Interviewer: What surface does this nanobody cover?

Designer: A patch of helices and loops on a bacterial SAM-dependent methyltransferase. All structures and outcomes here are computed predictions, judged at the interface, not measurements.

Interviewer: The target sequence is: MTQTRPSPWDPAAAPAEADRRLHAPAVARNRDAIRDTLRPLLPDSGLVLEIASGSGEHIVHFAQALPALTFRPSDPAREALASIAAWTAQAGATNVLPPLRIDAADPVWPATLPPGETPAAILCINMIHIAPWAATQGLFRGAGALLPAGAQLILYGPFRRPGRPLEPGNAAFDESLRERDPAWGLRDLGEVKALAVAAGFGAPEVIEMPANNLTVVFGKQAGR

The starting nanobody is: QVQLVESGGGLVQSGDSLRLSCTASGRLLSDFLLGWYRQAPGKRRELVADIRFFGKKNYADSVKGRFTISRDNTKDTVYLQMNSLKPEDTAVYYCNALDIETSEAYWGKGTQVTVSS

In silico complex, binder last:
């Protein structure tokens, strides 16, 4: 008669098999600010595709807060796909679909989506400065092909802005990124805007976030 | 708020092995892009090895096959196993952590590695 069960809200008590969940403590630092910013930006219902979901901690957090939306996570890394699935299962998040293996630098990545799956929005958090420029090019080209008019591509992370000096902390960080990989680095928002226009998006809305990050919102234009 | 402390350097002979350790205080290393750099006297600082997201590892051409980067998140420690050391590997070795969320770079004070003939 004395059965002790873990609390349903205590995820640390859950798994009986090898735990594949990856932990990114930075998610805890920014997930609420990003969620609150996304809520008025995202549609009331529909599918949200996330590019470069990483551990999956962001998308599960968003899915719990926005139960009327359906979320499709994705990442190029097999370890990330396993982590996303594990976090989804542990949270009991019925509005998170199985993750897709997507590399945004692959020019045909939109073909990875199931036939007929059309996102109402696309999210990309902290990818474009720690990936080759080809990933940013592919992100916009694929988002432009997938998103209907009025739908949004939403980016979050640090950027260079035209006519503004880069903050000293961001400058040191950018230097360290390029030392690790010459294809990496903070992206100039003017160059990103040029890709967006070429892919059928309008001028971005820029929302200031904590820690010198931006949420940058691109709306898909009618007619292409 | 994050301090990185390297250890394990020293004087060794050519062909020997050393293992460098870097420990963090203040925050967990799981959230950082972790790397090892080195700087020989009169030379520019150079990347030796890094761990990218989800354990993906990258190495400078000069150390591939000889050096291995790894980490143990339960101890907040990143390692550099250096095998088949050469006099050209003589340098101060630095631990580096990049905080993706705050866009900040953290550096240790360095540990000297000297490889004699």
């Amino acid at each position: 008669m004395t059965q002790t069960r873990p609390s349903p809200w205590d995820p640390a008590a859950a798994p009986a098999e090898a735990d594949r969940r990856l932990h990114a403590p930075a998610v805890a630092r920014n997930r609420d600010a990003i969620r609150d910013t996304l809520r008025p930006l995202l549609p009331d219902s529909g599918l949200v595709l996330e590019i470069a979901s990483g551990s999956g901690e962001h998308i599960v957090h968003f899915a719990q807060a926005l139960p009327a939306l359906t979320f499709r996570p994705s990442d190029p890394a097999r370890e990330a796909l396993a982590s996303i699935a594990a976090w989804t299962a542990q949270a009991g998040a019925t509005n998170v679909l199985p993750p897709l293996r997507i590399d945004a630098a692959d020019p045909v990545w939109p073909a990875t989506l199931p036939p007929g799956e059309t996102p109402a929005a696309i999210l990309c958090i902290n990818m474009i400065h720690i990936a080759p420029w080809a990933a940013t090019q592919g992100l916009f080209r694929g988002a432009g092909a997938l998103l209907p008019a009025g739908a949004q591509l939403i980016l979050y992370g640090p950027f260079r802005r035209p006519g503004r000096p880069l903050e000293p902390g961001n400058a040191a960080f950018d230097e360290s990124l390029r030392e690790r990989d010459p294809a990496w680095g903070l992206r100039d928002l003017g160059e990103v805007k040029a890709l967006a226009v070429a892919a059928g998006f309008g001028a971005p809305e820029v929302i200031e976030m904590p820690a010198n990050n931006l949420t940058v919102v691109f709306g898909k234009q009618a007619g292409r | 708020q994050v301090q990185l402390v390297e250890s394990g350097g020293g004087l060794v002979q050519s062909g020997d092995s050393l293992r460098l350790s870097c420990t963090a205080s203040g925050r967990l290393l799981s959230d950082f892009l972790l790397g090892w750099y080195r700087q020989a006297p009169g030379k520019r600082r150079e990347l030796v090895a890094d761990i990218r997201f989800f354990g993906k590892k990258n190495y400078a051409d000069s150390v591939k096959g000889r050096f291995t980067i790894s980490r143990d998140n339960t101890k907040d420690t990143v390692y550099l196993q250096m095998n088949s050391l050469k006099p050209e590997d003589t340098a101060v070795y630095y631990c580096n952590a990049l905080d993706i969320e705050t866009s900040e770079a953290y550096w240790g004070k360095g540990t000297q590695v000297t490889v004699s003939s």

Numbering runs sequentially along each chain, without an antibody scheme. The opening round changes the binder by L28S and S103T. Leu28 in CDR1 has no stable contact; Ser103 in CDR3 rests on target Asn170 and Phe173. Could this weaken the interaction?

Designer: Yes, it is predicted to weaken it greatly. Thr103 adds contact with target Pro158 and a hydrogen bond to Asn170, so the contacts don't explain the loss.

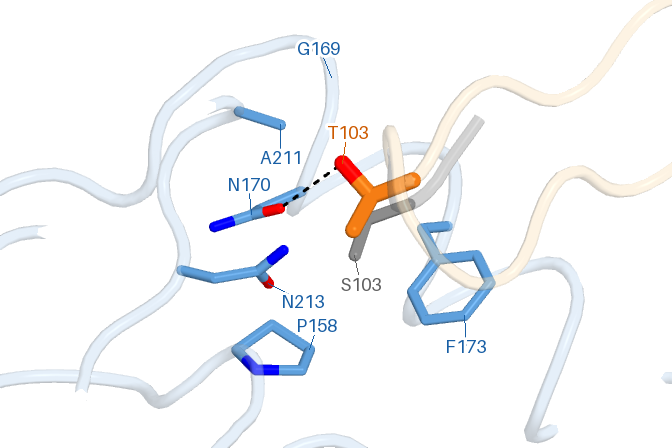
S103T beside target Pro158, Asn170 and Phe173, with the old side chain gray, the new one orange and target residues blue. Throughout, dashed lines are the polar contacts of just the one model drawn; only those that persist from model to model count as bonds in the text.

Interviewer: Next come D31E, L98F and E101F. Asp31 touches target Pro25, Leu98 meets target Phe173, Ser176 and Arg180, and Glu101 hydrogen-bonds to target Asn30, Tyr156 and Asn213. Is binding preserved?

Designer: No, predicted binding falls sharply, and no reliable pose emerges. Added bulk and lost hydrogen bonds may both contribute.

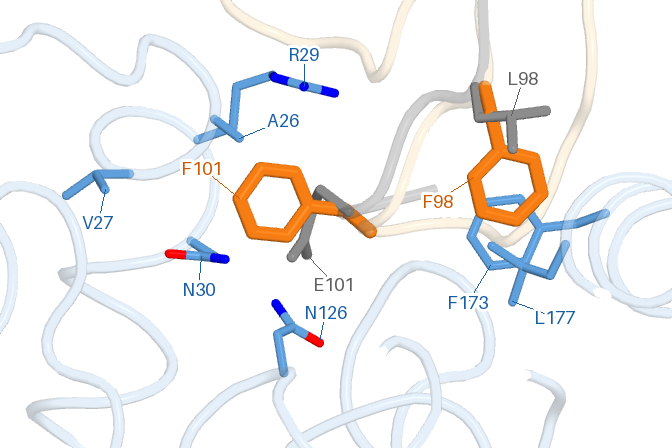
E101F and L98F, overlaid on the earlier pose, near target Asn30 and Phe173.

Interviewer: Glu104 in CDR3 only grazes target Phe173. Should E104D count as a gain?

Designer: No, it loses predicted binding. Asp104 grazes the same residue, leaving the cause unclear.

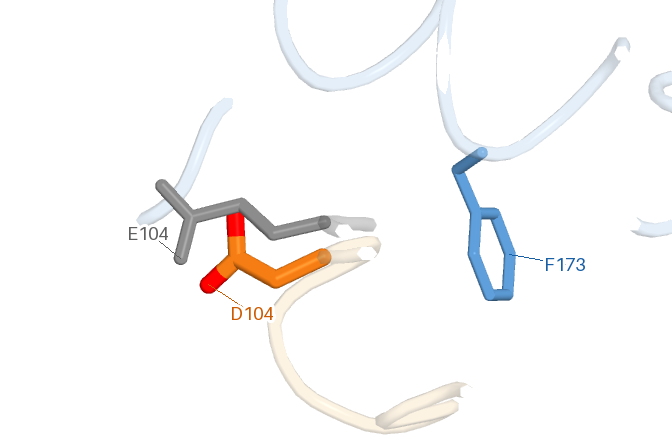
E104D beside target Phe173.

Interviewer: Thr102 in CDR3 brushes target Arg29, Asn170 and Ala211. Is T102D deleterious?

Designer: No, it is predicted to be advantageous and becomes the running best. Asp102 forms a salt bridge with target Arg29, so complementary charge probably explains the gain.

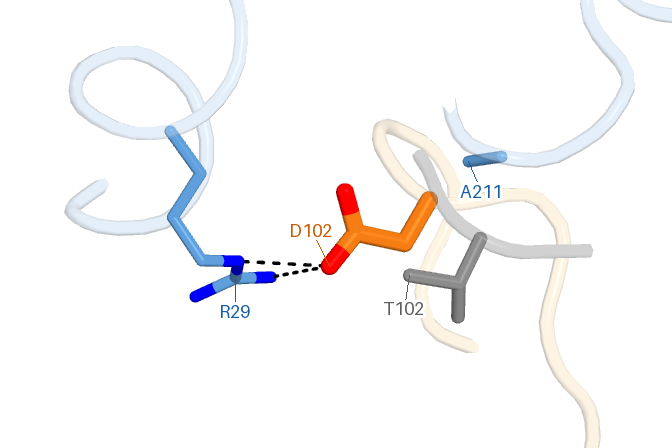
T102D near target Arg29 and Ala211.

Interviewer: Phe54 in CDR2 lies against target Pro8, Leu22, Ala77, Glu79 and Ala80; Asp99 in CDR3 pairs with target Arg29. Are F54Y and D99Q likely to strengthen binding?

Designer: Yes, in the prediction, and both carry forward. Tyr54 keeps those contacts, Gln99 gives up the salt bridge, and binder Asp31 gains a hydrogen bond to target Ala26's backbone. Binder Asp102 may make a second acid dispensable, though neither change is isolated.

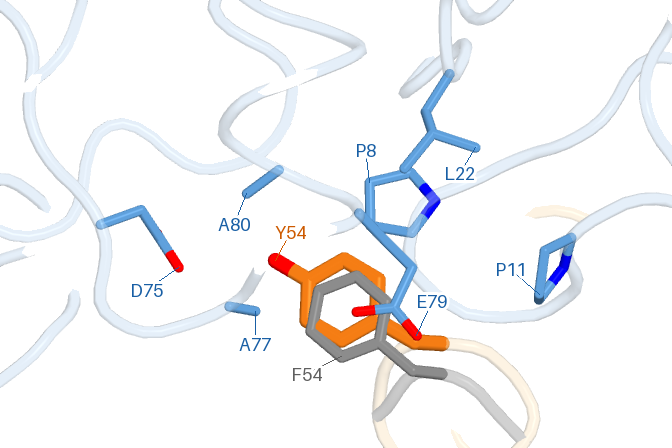
F54Y among target Pro8, Leu22, Ala77 and Glu79.

Interviewer: In CDR3, Asn96 hydrogen-bonds to target Arg180 and Ala105 touches target Phe173. Do N96V and A105P undermine the running best?

Designer: Yes, severely in the model, which cannot place the binder reliably. Valine cannot make that hydrogen bond, and proline may distort the loop.

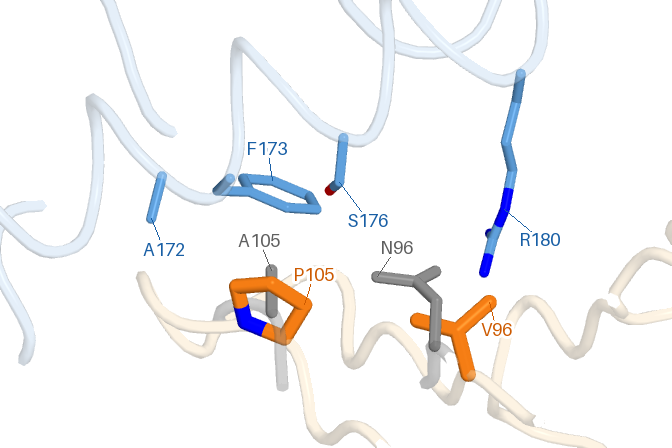
A105P and N96V near target Phe173 and Arg180.

Interviewer: Binder Leu29 has no stable contact, Gly55 skims target Trp9 and Pro11, and Leu98 meets target Phe173 and Arg180. Could L29I, G55D and L98I weaken the interaction?

Designer: Unlikely; they are expected to strengthen it, and all stay. Ile29 and Asp55 find no lasting partner, but Ile98 adds target Ser176 and Leu177, perhaps fitting that helix better. CDR1 also gains contacts, so the credit is uncertain.

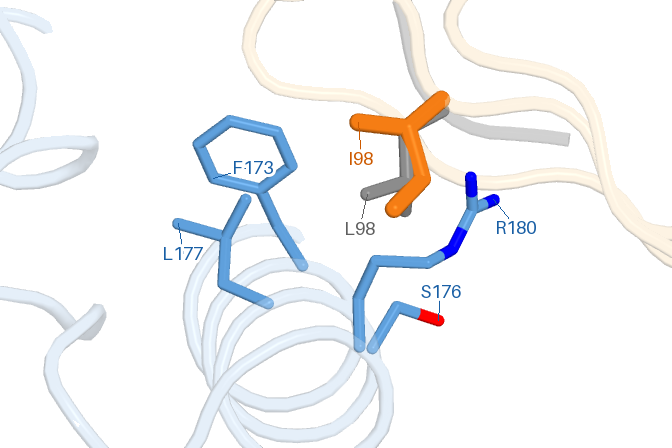
L98I against target Phe173, Ser176, Leu177 and Arg180.

Interviewer: Now Y54H, D102Y and S103T. Tyr54 covers the patch around target Leu22, Asp102 pairs with target Arg29, and Ser103 hydrogen-bonds to target Asn213. Is binding preserved?

Designer: No, modelled binding is much reduced. His54 loses target Leu22, Tyr102 trades the salt bridge for packing and a bond to the target backbone, and Thr103 bonds to target Asn170 instead. The lost charge pair is a plausible contributor.

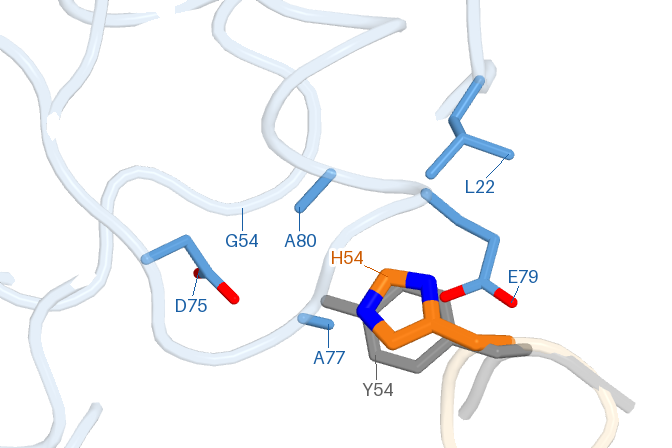
Y54H near target Leu22, Ala77 and Glu79.

Interviewer: Asp50 in CDR2 forms a salt bridge with target Arg180, as Asp102 does with target Arg29. Is D50G with D102S a gain?

Designer: No, it loses predicted binding. Gly50 has no stable contact and Ser102 hardly reaches its arginine, suggesting that at least one bridge matters.

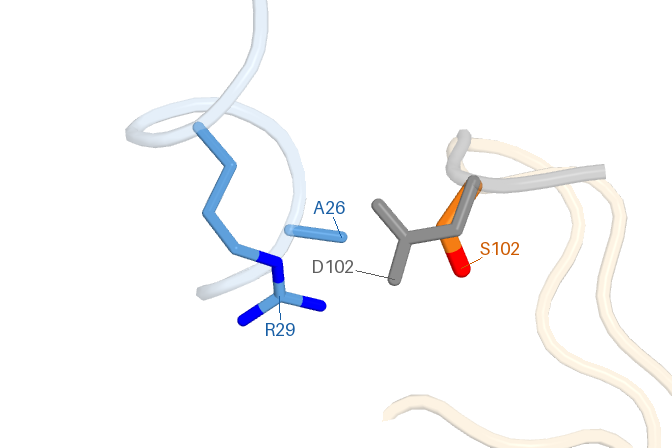
D102S near target Ala26 and Arg29.

Interviewer: Binder Ser30 bonds to target His23's backbone, Arg52 to target Arg180's backbone and Asp181, and Ser103 to target Asn213. Are S30E, R52G and S103A deleterious?

Designer: No, they are computed to be neutral, and the running best stands. Those bonds vanish, as does binder Asp50's salt bridge, while Ala103 still touches target Pro158 and Phe173. The bonds may be dispensable, or offset by binder Trp107 meeting target Glu179.

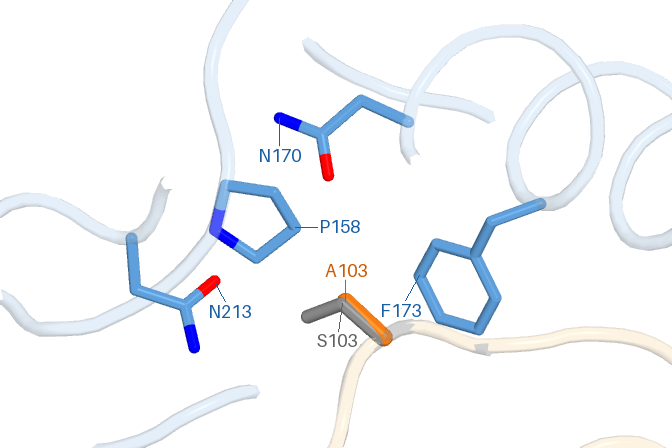
S103A beside target Pro158, Phe173 and Asn213.

Interviewer: Asp50 pairs with target Arg180, Lys56 in CDR2 with target Glu79, and Ser103 bonds to target Asn213. Are D50S, K56Q and S103R likely to strengthen binding?

Designer: No, they are predicted to weaken it greatly. Arg103 bonds to target Asn170 and Ala211, but both salt bridges go, along with binder Arg52's bonds. Lost charge pairing and crowding could each contribute.

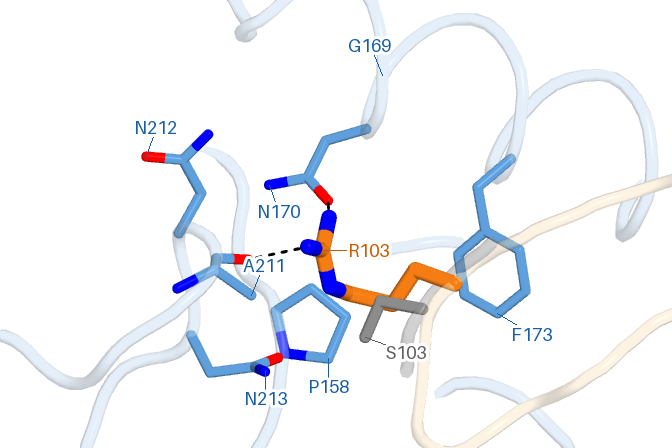
S103R among target Asn170, Phe173 and Ala211.

Interviewer: Gly35 in CDR1 grazes target Arg180, Gln99 touches target Ala26, and Ala105 skims target Ala172, Phe173 and Ser176. Do G35A, Q99H and A105V undermine the running best?

Designer: Yes, predicted binding drops. Ala35 and Val105 make firmer contact and His99 keeps target Ala26, but CDR1 loses contacts elsewhere. Extra bulk may nudge the binder out of place.

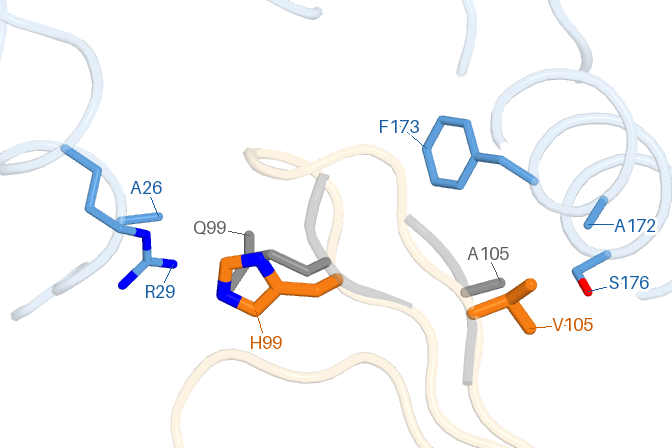
A105V and Q99H near target Ala26, Ala172 and Ser176.

Interviewer: Asp31 bonds to target Ala26's backbone, Leu34's backbone to target Arg180, and Glu101 to target Asn30 and Asn126. Could D31F, L34W and E101Y weaken the interaction?

Designer: Yes, the predicted loss is large, and the pose shifts. Trp34 keeps its backbone bond, while Phe31 and Tyr101 both meet target Gly54. The rings probably cannot replace the acids as polar anchors.

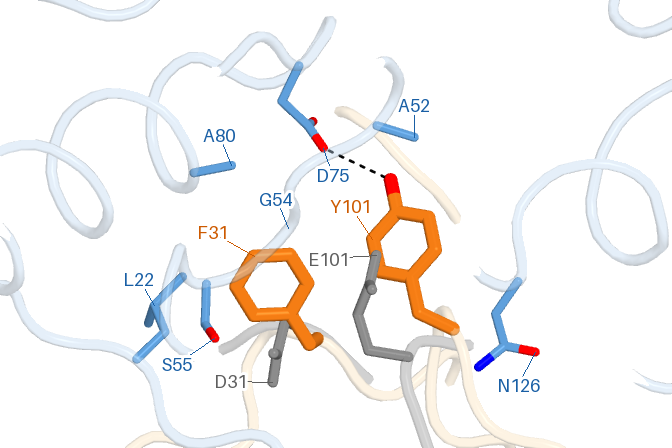
E101Y and D31F near target Leu22, Gly54 and Asn126, with the old binder overlaid on the new pose.

Interviewer: Arg52 in CDR2 bonds to target Arg180's backbone and pairs with Asp181. Is binding preserved with R52K?

Designer: Yes, essentially, in the prediction, though the change isn't adopted. Lys52 keeps the backbone bond and leans on target Arg180 and Trp184, so the salt bridge seems optional.

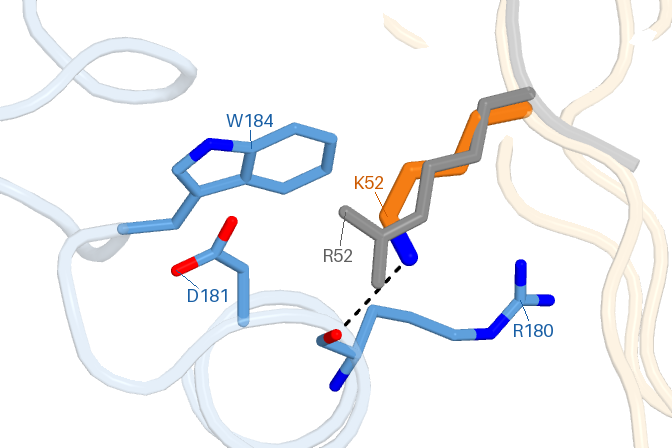
R52K beside target Arg180, Asp181 and Trp184.

Interviewer: Tyr54 covers the target's Leu22 patch, Gln99 touches target Ala26, and Glu101 bonds to target Asn30 and Asn126. Should Y54F, Q99E and E101D count as a gain?

Designer: No, they lose modelled binding. Phe54 keeps the same neighbours, Glu99 makes only glancing contact, and Asp101 loses the side-chain bond to target Asn30. Aspartate may be too short there.

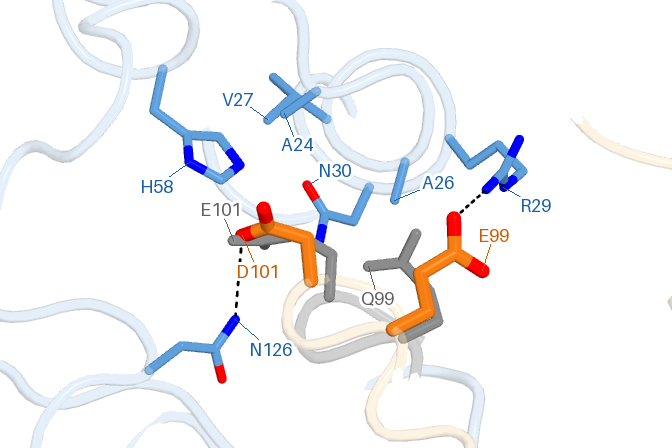
E101D and Q99E near target Ala26, Asn30 and Asn126.

Interviewer: Binder Ser30 bonds to target His23, Phe32 has no stable contact, and Ile98 sits against target Phe173, Ser176, Leu177 and Arg180. Are S30I, F32M and I98D deleterious?

Designer: No, they are predicted to help, and all join the running best. Ile30 touches target Pro25, Met32 remains unengaged, and Asp98 hydrogen-bonds to target Ser176 and pairs with Arg180. That polar pairing may outweigh the lost hydrophobic packing.

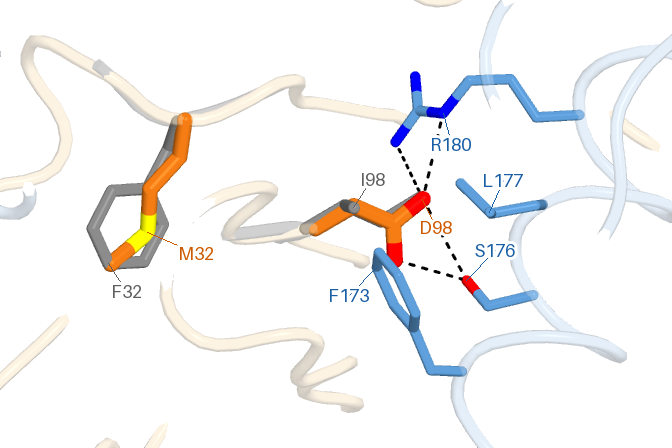
I98D and F32M, with target Phe173, Ser176 and Arg180.

Interviewer: In CDR1, Ile30 touches target Pro25, Asp31 bonds to target Ala26, and Gly35 grazes target Arg180. Are I30L, D31Y and G35R likely to strengthen binding?

Designer: No, predicted binding is far weaker, with no dependable pose. Tyrosine may remove an anchor, and the new arginine may crowd or repel target Arg180.

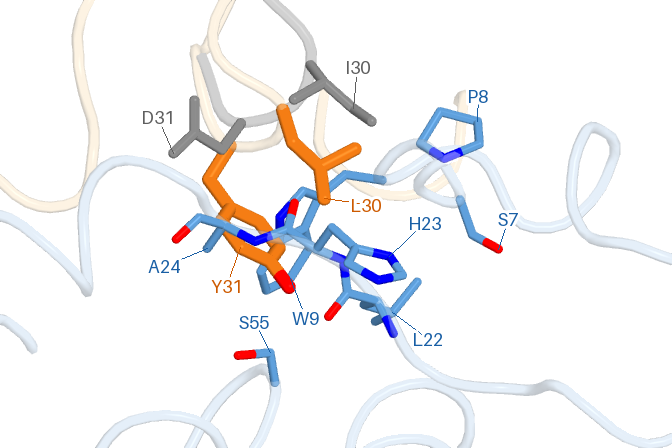
I30L and D31Y, overlaid on the earlier pose, near target Leu22, His23 and Ala24.

Interviewer: Which design is best overall?

Designer: The one carrying L29I, S30I, F32M, F54Y, G55D, L98D, D99Q and T102D. It has a confidently modelled interface and is predicted to bind far better than the start.

Its sequence is: QVQLVESGGGLVQSGDSLRLSCTASGRLIIDMLLGWYRQAPGKRRELVADIRFYDKKNYADSVKGRFTISRDNTKDTVYLQMNSLKPEDTAVYYCNADQIEDSEAYWGKGTQVTVSS

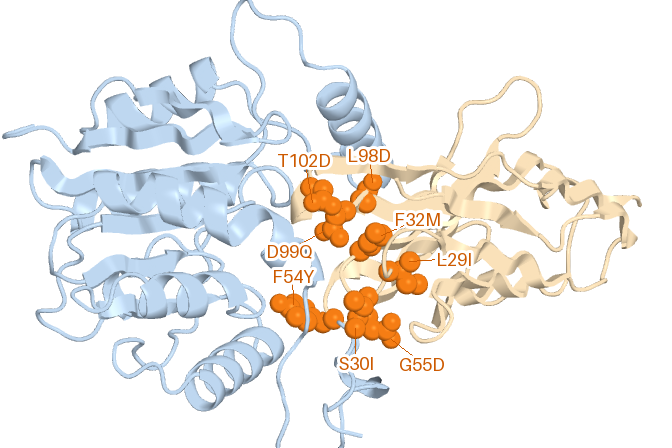
The final complex, with the target pale blue, the binder pale orange and side chains that differ from the start as orange spheres.

Interviewer: What does this target want from a binder?

Designer: The predictions favor acids facing its arginines: binder Asp102 at target Arg29, the only gain traced to a single change, and binder Asp98 and Asp50 at target Arg180. They also favor the binder's hydrogen-bonding Asp31, Asn96 and full-length Glu101, its aromatic Tyr54 against target Leu22, and a small residue at 103. Binder Phe53 and Ile100 supply hydrophobic contact with target Ile130 but are never varied, while position 52 is tolerant.

They disfavor shortening binder Glu104. With less certainty, because the changes come in groups, they also disfavor rings at binder positions 31 and 101, bulk at 35 and 103, and proline or valine at 105.